The binder covered a mostly helical face of 40S ribosomal protein S12, a component of the small ribosomal subunit in animals. Hydrophobic side chains lined this surface, with acidic and basic residues around them.

Target sequence: MAEEGIAAGGVMDVNTALQEVLKTALIHDGLARGIREAAKALDKRQAHLCVLASNCDEPMYVKLVEALCAEHQINVDDNKKLGEWVGLCKIDREGKPRKVVGCSCVVVKDYGKESQAKDVIEEYFKCKK

Starting binder, a 63-residue minibinder: GEDELIRKAMRLVLKFEDAIEDPDSSPEERAKILKKILKILKSSESPEFVRFFTRILLEIIEN

In silico complex, binder last:
């Protein structure tokens, strides 16, 4: 039964889950950041999740990811936000990111550990049918 | 089709990167791979395809 996520009222939303998954994977060296690392991971079938920034003026990023058969894709609308989430930035004395480098493609090779965020992402793909 | 060409170009670019980083690879091997990439780029009618792969290739060479 395709449950519409009625229980999601108190459950972490997909955007928040994505940020947590990316942070956890970063800590465990489970990210491929940027197109070359991402393409290697996709070609070797090591990708569990592919994240694309849709505000990129390079349509080839999407075409490449699709040509490499990435089954689990999530789009974000800002490559600077993606860069921030995957650590392509400096953190100031107040804990705020600065000098953020935009990132158009990130692949999760290893989630690191079990988490609510990972479960939300996996359920999102199950319910997308 | 276009997907197959994209895959081929990317795989050659990654193979070229591996060859550049391999101290045992010969200049002839690296040149052979590069020539295959350039042939694909010269034959392409897609400006975004050419720009995309040229930029990646230049980033690799500049290392």
């Amino acid at each position: 039964m395709a449950e519409e996520g009625i229980a999601a009222g108190g459950v972490m939303d997909v955007n928040t889950a994505l940020q947590e998954v990316l942070k956890t994977a970063l800590i465990h060296d489970g990210l491929a950041r940027g197109i070359r690392e991402a393409a290697k991971a996709l070609d070797k079938r090591q990708a569990h999740l592919c994240v694309l920034a849709s505000n990129c003026d390079e349509p080839m990023y999407v075409k490449l990811v699709e040509a490499l058969c990435a089954e689990h894709q999530i789009n974000v609308d800002d490559n600077k936000k993606l860069g921030e989430w995957v650590g392509l930035c400096k953190i100031d004395r107040e804990g705020k990111p600065r000098k953020v480098v935009g990132c158009s493609c990130v692949v999760v090779k290893d989630y690191g550990k079990e988490s609510q965020a990972k479960d939300v992402i996996e359920e999102y793909f199950k319910c997308k049918k | 089709g276009e997907d197959e060409l994209i895959r081929k170009a990317m795989r050659l670019v990654l193979k070229f990167e591996d060859a550049i980083e391999d101290p045992d690879s010969s200049p002839e091997e690296r040149a052979k791979i590069l020539k295959k990439i350039l042939k694909i780029l010269k034959s392409s009618e897609s400006p975004e395809f050419v720009r995309f792969f040229t930029r990646i290739l230049l980033e690799i060479i500049e290392n």

All structures and binding effects reported here were computational predictions, not experimental findings.

The binder's first and third helices lay against target Ile35, Ala39, Met60, Tyr61, Leu64, Ala67 and Leu68, and formed salt bridges with target Arg36, Lys40, Asp43, Glu58 and Lys63. Every mutation was made in the binder. Each mutant was built from and compared with the incumbent, the best design up to that point.

## Mutant 1

Ile6Leu altered a first-helix residue that lay against target Met60, Lys63, Leu64 and Ala67. The predicted outcome was improved engagement, and the mutant became the incumbent. Leucine kept the same partners, so the contacts did not explain the gain; its greater helix propensity may have contributed.

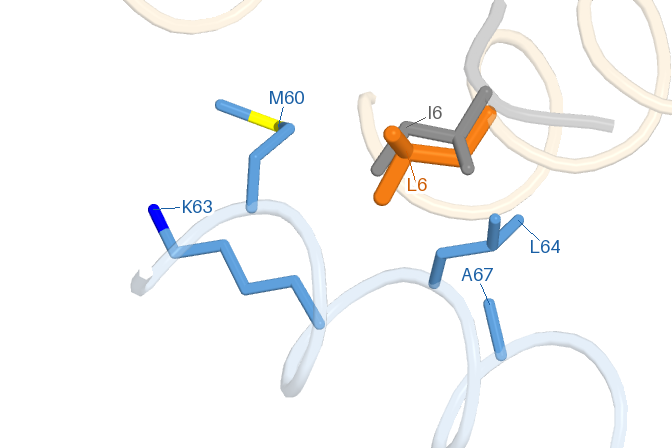
Ile6Leu beside target Met60, Lys63, Leu64 and Ala67, with the old side chain gray, the new one orange and target residues blue. Throughout, dashed lines are the polar contacts of just the one model drawn; a bond that most other predictions lack is treated as absent in the text.

## Mutant 2

In Leu14Ile+Arg55Phe+Glu59Arg, the original leucine contacted target Ala39 and Lys40, the arginine paired with target Glu58, and the glutamate grazed target Arg36. The mutant was predicted to bind far less strongly. No reliable pose emerged. Losing a salt bridge and placing a positive charge near target Arg36 were plausible causes.

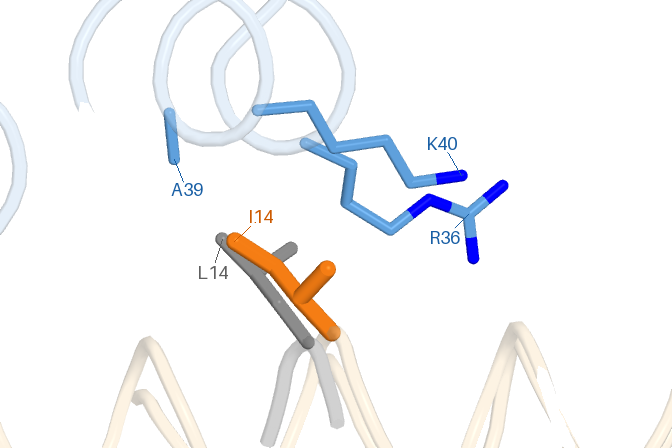
Leu14Ile with target Arg36, Ala39 and Lys40.

## Mutant 3

Asp3Asn+Glu21Gly+Glu59Arg replaced acidic residues that respectively rested on target Ala67 and brushed target Lys40 and Arg36. The complex was predicted to form much less readily. The asparagine and arginine kept similar contacts, while the glycine had none. These small changes explained little, although reduced negative charge near basic target residues, or glycine loosening the helix, may have mattered.

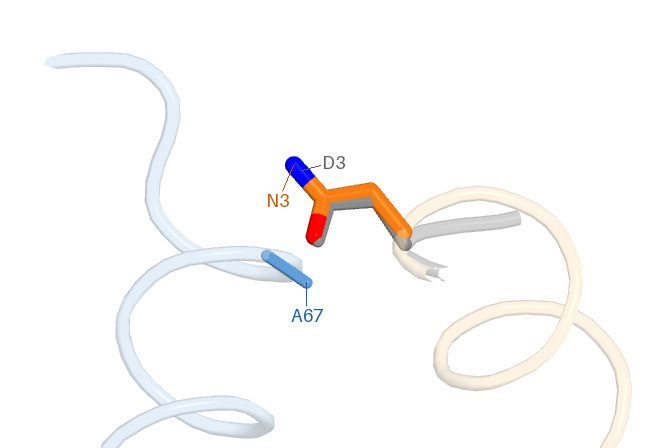
Asp3Asn with target Ala67.

## Mutant 4

Leu6Trp+Leu14Glu+Asp18Trp changed the leucines facing target Leu64 and Ala39, respectively, and the aspartate paired with target Lys40. The modelled interaction suffered severely, and the binder could not be placed with confidence. Crowding at position 6, charge at a packing site and a lost salt bridge could each have contributed.

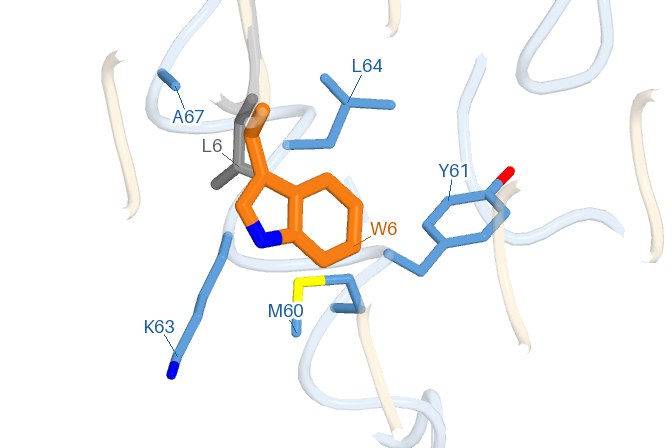
Leu6Trp laid onto the incumbent's pose, with target Met60, Tyr61, Lys63, Leu64 and Ala67.

## Mutant 5

Asp3Gly+Asp18Glu+Arg55Phe replaced a contact with target Ala67 and the salt-bridge partners of target Lys40 and Glu58. Predicted binding was weakened relative to the incumbent. The glycine scarcely reached the target, and neither of the other new residues held a contact, although binder Phe52 now touched target Glu58. The lost bridges probably mattered; even a charge-preserving glutamate failed to keep the pairing at position 18.

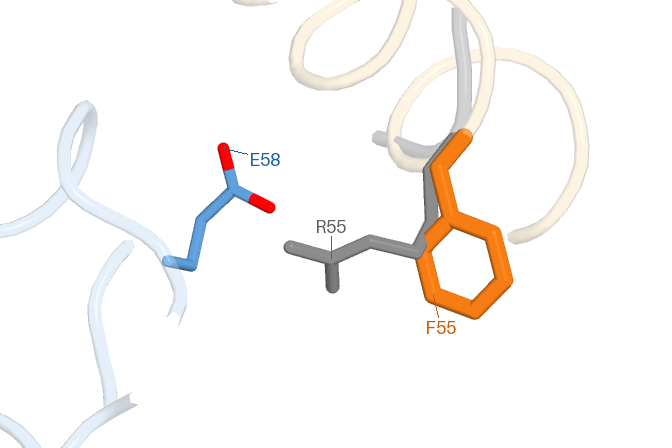
Arg55Phe with target Glu58.

## Mutant 6

In Glu2Ser+Glu17Gln+Glu21Tyr, binder Glu2 had paired with target Lys63, Glu17 had bridged target Arg36 and Lys40, and Glu21 had skimmed that same lysine. The computed outcome was a loss of engagement. The serine made no lasting contact, the glutamine hydrogen-bonded to target Arg36, and the tyrosine only grazed it. Neutral groups apparently substituted poorly for the charge pairs.

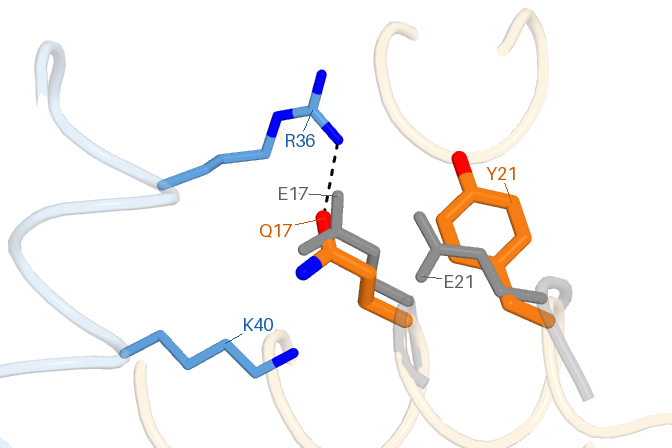
Glu17Gln and Glu21Tyr with target Arg36 and Lys40.

## Mutant 7

Glu2Tyr+Phe52Leu+Arg55Lys changed the partners of target Lys63 and Glu58, and the phenylalanine lying on target Met60, Tyr61 and Leu64. The mutant was predicted to bind with about the same strength and was not retained. The leucine and lysine preserved their predecessors' contacts, while the tyrosine settled against target Met60. That packing may have offset the lost salt bridge.

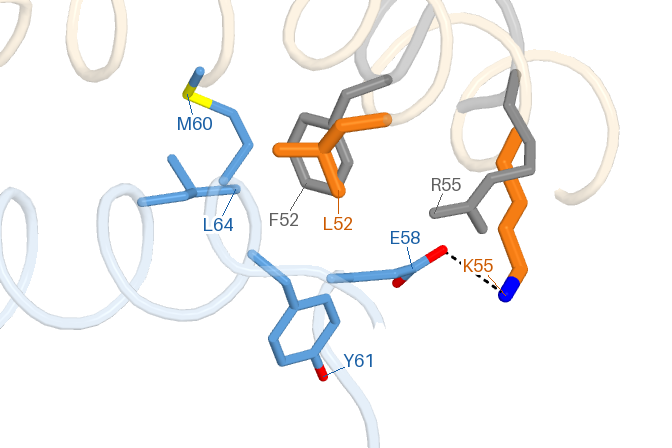
Phe52Leu and Arg55Lys with target Glu58, Met60, Tyr61 and Leu64.

## Mutant 8

Ile20Leu altered a first-helix residue with no persistent target contact. The complex was predicted to form about as readily, and the incumbent stood. Leucine also stayed clear of the target, as expected for a conservative change outside the interface.

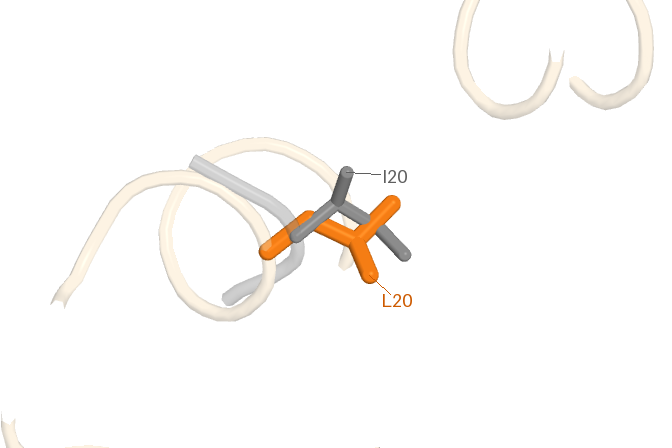
Ile20Leu, with no target residue close enough to be drawn.

## Mutant 9

Glu17His+Arg55His+Glu59Lys replaced the glutamate bridging target Arg36 and Lys40, the arginine paired with target Glu58, and the glutamate at the fringe of target Arg36. The predicted interaction suffered heavily. No dependable pose was obtained. Largely neutral histidines would sustain salt bridges poorly, and the lysine may have repelled target Arg36.

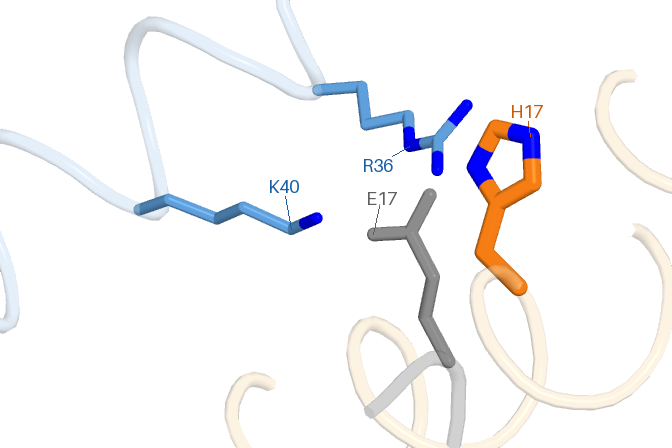
Glu17His with target Arg36 and Lys40.

## Mutant 10

Arg7Ile replaced a residue that lay on target Ala67 and Leu68 and hydrogen-bonded to the alanine's backbone. Computed binding was essentially unchanged, and the mutation was not kept. Isoleucine retained the packing without the hydrogen bond, while binder Leu6 lost touch with target Met60. Nonpolar contact seemed sufficient at position 7.

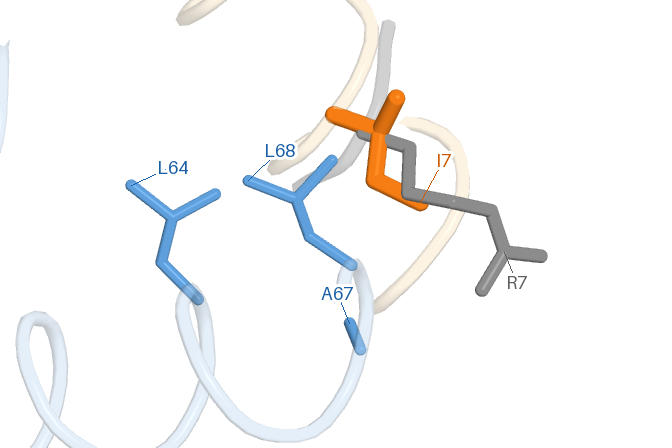
Arg7Ile with target Leu64, Ala67 and Leu68.

## Mutant 11

Asp18Pro+Phe52Leu+Glu59Gln changed the partner of target Lys40, the ring over target Met60, Tyr61 and Leu64, and a glancing contact with target Arg36. The predicted outcome was a large loss, with no trustworthy pose. Because mutant 7 had accommodated Phe52Leu, suspicion fell on the lost negative charges and on proline distorting the first helix.

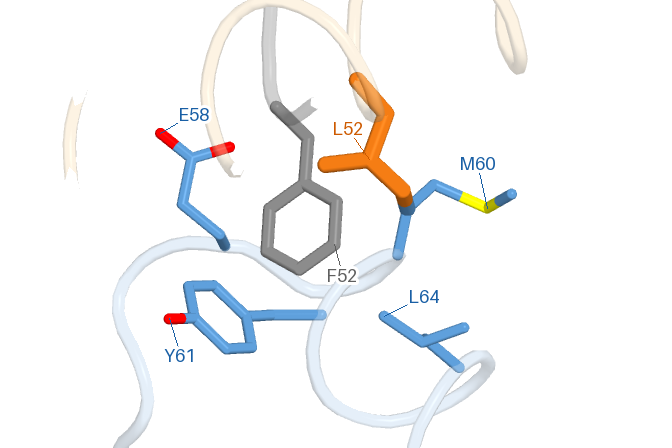
Phe52Leu with target Glu58, Met60, Tyr61 and Leu64.

## Mutant 12

Ile56Met+Ile60Val+Asn63Gln altered two third-helix isoleucines resting on target Arg36 and the terminal asparagine that just reached it. The mutant was predicted to bind more strongly and became the incumbent. The methionine contacted target Ile35 as well as Arg36, the valine kept its contact, and the glutamine hydrogen-bonded to the arginine. Binder Phe53 also met target Leu64. Longer reach at positions 56 and 63 may have helped, but no mutation was tested alone.

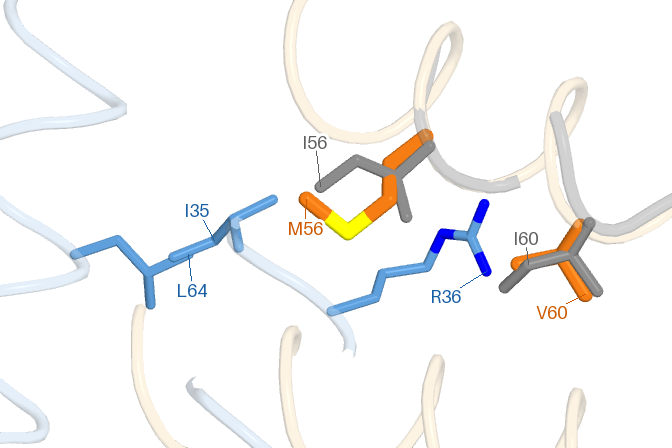
Ile56Met and Ile60Val with target Ile35, Arg36 and Leu64.

## Mutant 13

Phe52Ala removed the ring covering target Met60, Tyr61 and Leu64. The complex was predicted to form far less readily. Alanine touched only target Glu58 and Met60. Binder Met56 gained contact with target Tyr61, but binder Glu17 lost its bridge to target Lys40. In this sequence context, the vacated space was probably left poorly filled.

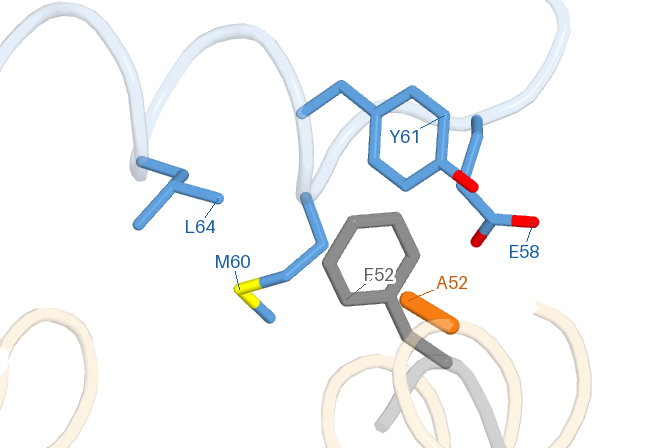
Phe52Ala with target Glu58, Met60, Tyr61 and Leu64.

## Mutant 14

In Leu6Asp+Arg7Phe+Glu48Val, the leucine had contacted target Met60, Lys63, Leu64 and Ala67, the arginine had bonded to target Ala67, and the glutamate had brushed target Met60. The modelled interaction suffered greatly. The pose shifted: the aspartate retained only target Met60, the phenylalanine took over the leucine's other partners, and the valine made no stable contact. A charge on this hydrophobic patch was a likely cause.

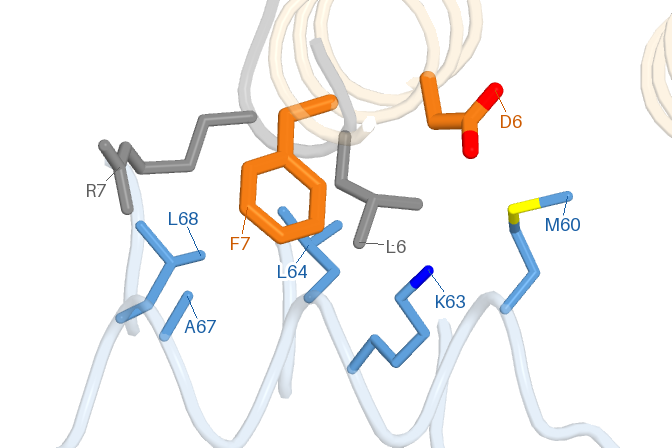
Leu6Asp and Arg7Phe with target Met60, Lys63, Leu64, Ala67 and Leu68.

## Mutant 15

Leu14Ala+Glu21Gly+Phe49Lys replaced the leucine against target Arg36, Ala39 and Lys40, a marginal contact with target Lys40, and the ring on target Met60. Predicted binding was sharply weakened, and the binder's placement was uncertain. Hydrophobic packing was probably stripped from both helices at once.

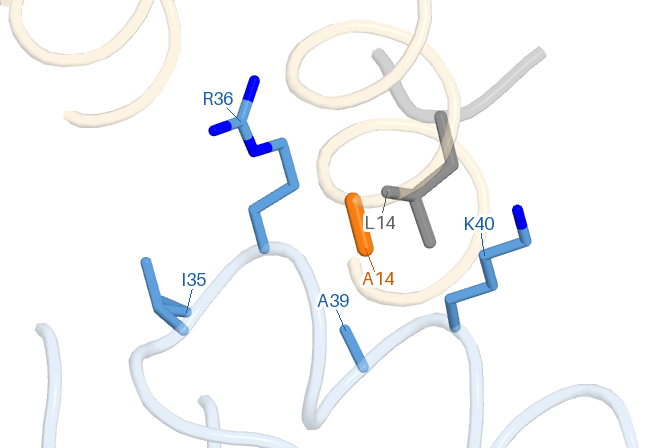
Leu14Ala with target Ile35, Arg36, Ala39 and Lys40.

## Mutant 16

Leu6Met+Arg7Thr+Glu17Asp changed two residues touching target Ala67 and the glutamate bridging target Arg36 and Lys40. The computed outcome was a large loss. Yet the methionine lost only target Ala67, the threonine lay on target Ala67 and Leu68 without the hydrogen bond, and the aspartate kept its bridges. The contacts did not account for so large an effect; threonine and aspartate may have destabilized the helix.

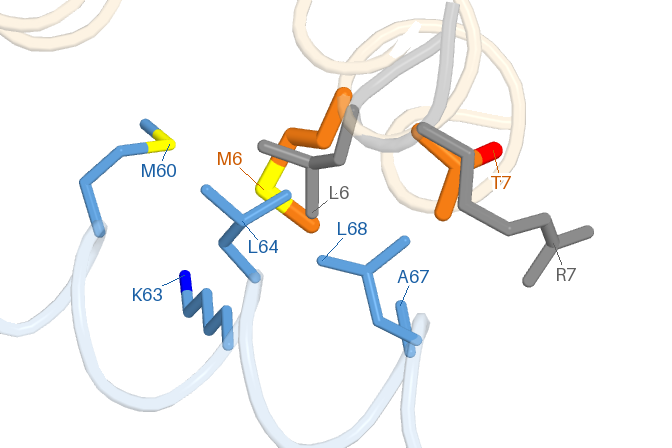
Leu6Met and Arg7Thr with target Met60, Lys63, Leu64, Ala67 and Leu68.

## Mutant 17

Leu14Trp+Glu17Trp+Met56Ile altered residues that all met target Arg36, with the first two also engaging target Lys40 and the third target Ile35. The mutant was predicted to bind much less strongly. No credible pose was found. Isoleucine had served at position 56 before, so crowding by the tryptophans and loss of the glutamate's charge were likelier causes.

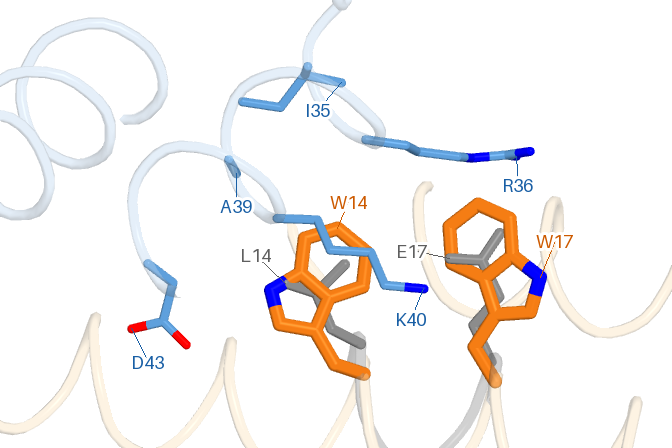
Leu14Trp and Glu17Trp with target Ile35, Arg36, Ala39, Lys40 and Asp43.

## Mutant 18

Asp3Pro+Arg7Ile+Phe52Ala replaced two residues on target Ala67 and the ring over target Met60, Tyr61 and Leu64. The complex was predicted to form more readily, and the mutant became the incumbent. The proline grazed target Ala67, the isoleucine lay on target Leu68, and the alanine contacted target Met60 and Tyr61, with a backbone hydrogen bond to the latter. Binder Met10 exchanged target Arg36 for Asp43 and Leu68.

On their own, Phe52Ala had been strongly unfavorable and Arg7Ile neutral in an earlier incumbent, so the gain appeared to depend on the combination. The first-helix changes may have let the binder settle in a way that suited alanine, and proline is usually tolerated in a helix's first turn.

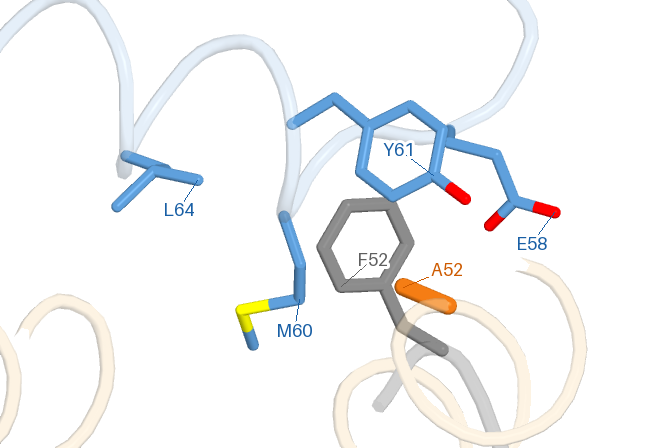
Phe52Ala with target Glu58, Met60, Tyr61 and Leu64.

## Mutant 19

In Leu14Met+Ala52Val+Glu59Ala, the leucine had contacted target Arg36 and Lys40, the alanine had met target Met60 and Tyr61, and the glutamate had by now formed a salt bridge with target Arg36. The predicted interaction suffered severely. The methionine moved to target Lys40 and Asp43, and the valine kept the packing but not the hydrogen bond. The bridge to target Arg36 disappeared, as did that from binder Arg55 to target Asp57. These polar losses may together have explained the decline.

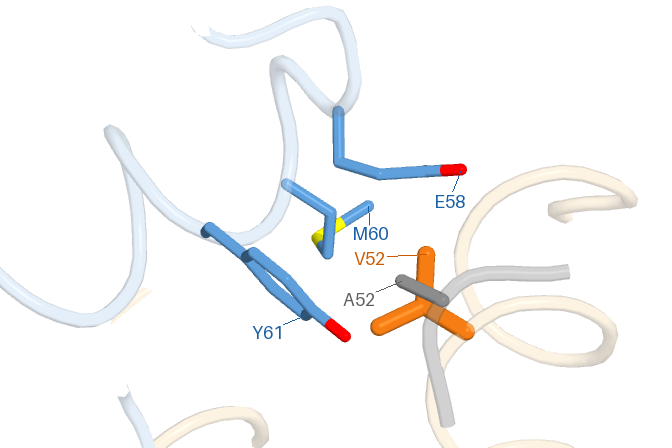
Ala52Val with target Glu58, Met60 and Tyr61.

## Final design and interface preferences

Mutant 18 was the best design overall, carrying Asp3Pro+Ile6Leu+Arg7Ile+Phe52Ala+Ile56Met+Ile60Val+Asn63Gln. It was predicted to bind far better than the starting binder, through a confidently modelled interface.

Final sequence: GEPELLIKAMRLVLKFEDAIEDPDSSPEERAKILKKILKILKSSESPEFVRAFTRMLLEVIEQ

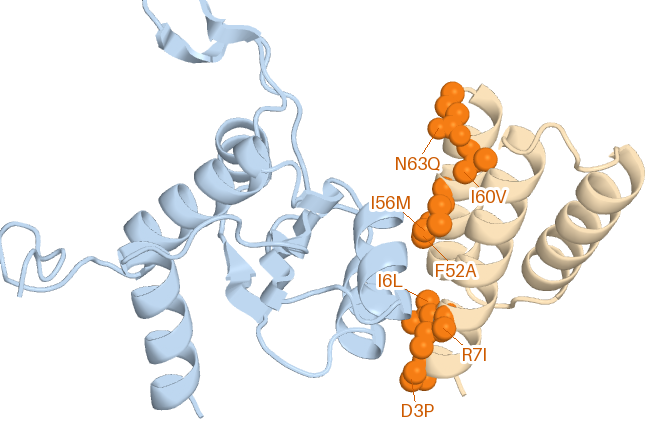
The final complex, with the target pale blue, the binder pale orange and side chains differing from the start as orange spheres.

The predictions favored a hydrophobic center built from moderately sized side chains. Binder Leu6 covered target Met60, Lys63 and Leu64, while binder Ile7 and Met10 met target Leu68. Binder Phe49 rested on target Met60, and binder Met56 spanned target Ile35, Arg36 and Tyr61. Position 52 depended on context: phenylalanine or leucine served in earlier designs, and alanine only alongside Asp3Pro+Arg7Ile. Every mutant that replaced binder Leu14, which lay on target Arg36 and Lys40, fared far worse, although each carried other mutations.

Around this center, the predictions favored complementary charges. Acidic binder residues 17 and 59 faced target Arg36, binder Asp18 faced target Lys40, and binder Glu2 faced target Lys63. Binder Arg11 paired with target Asp43, and binder Arg51 and Arg55 with the acidic target loop at Asp57 and Glu58.

Mostly on the evidence of combined mutations, the predictions disfavored charge or great bulk at binder positions 6 and 14, loss of the positive charge at 55, and replacement of the acidic residues at 17, 18 and 59, even by another acid where that was tried.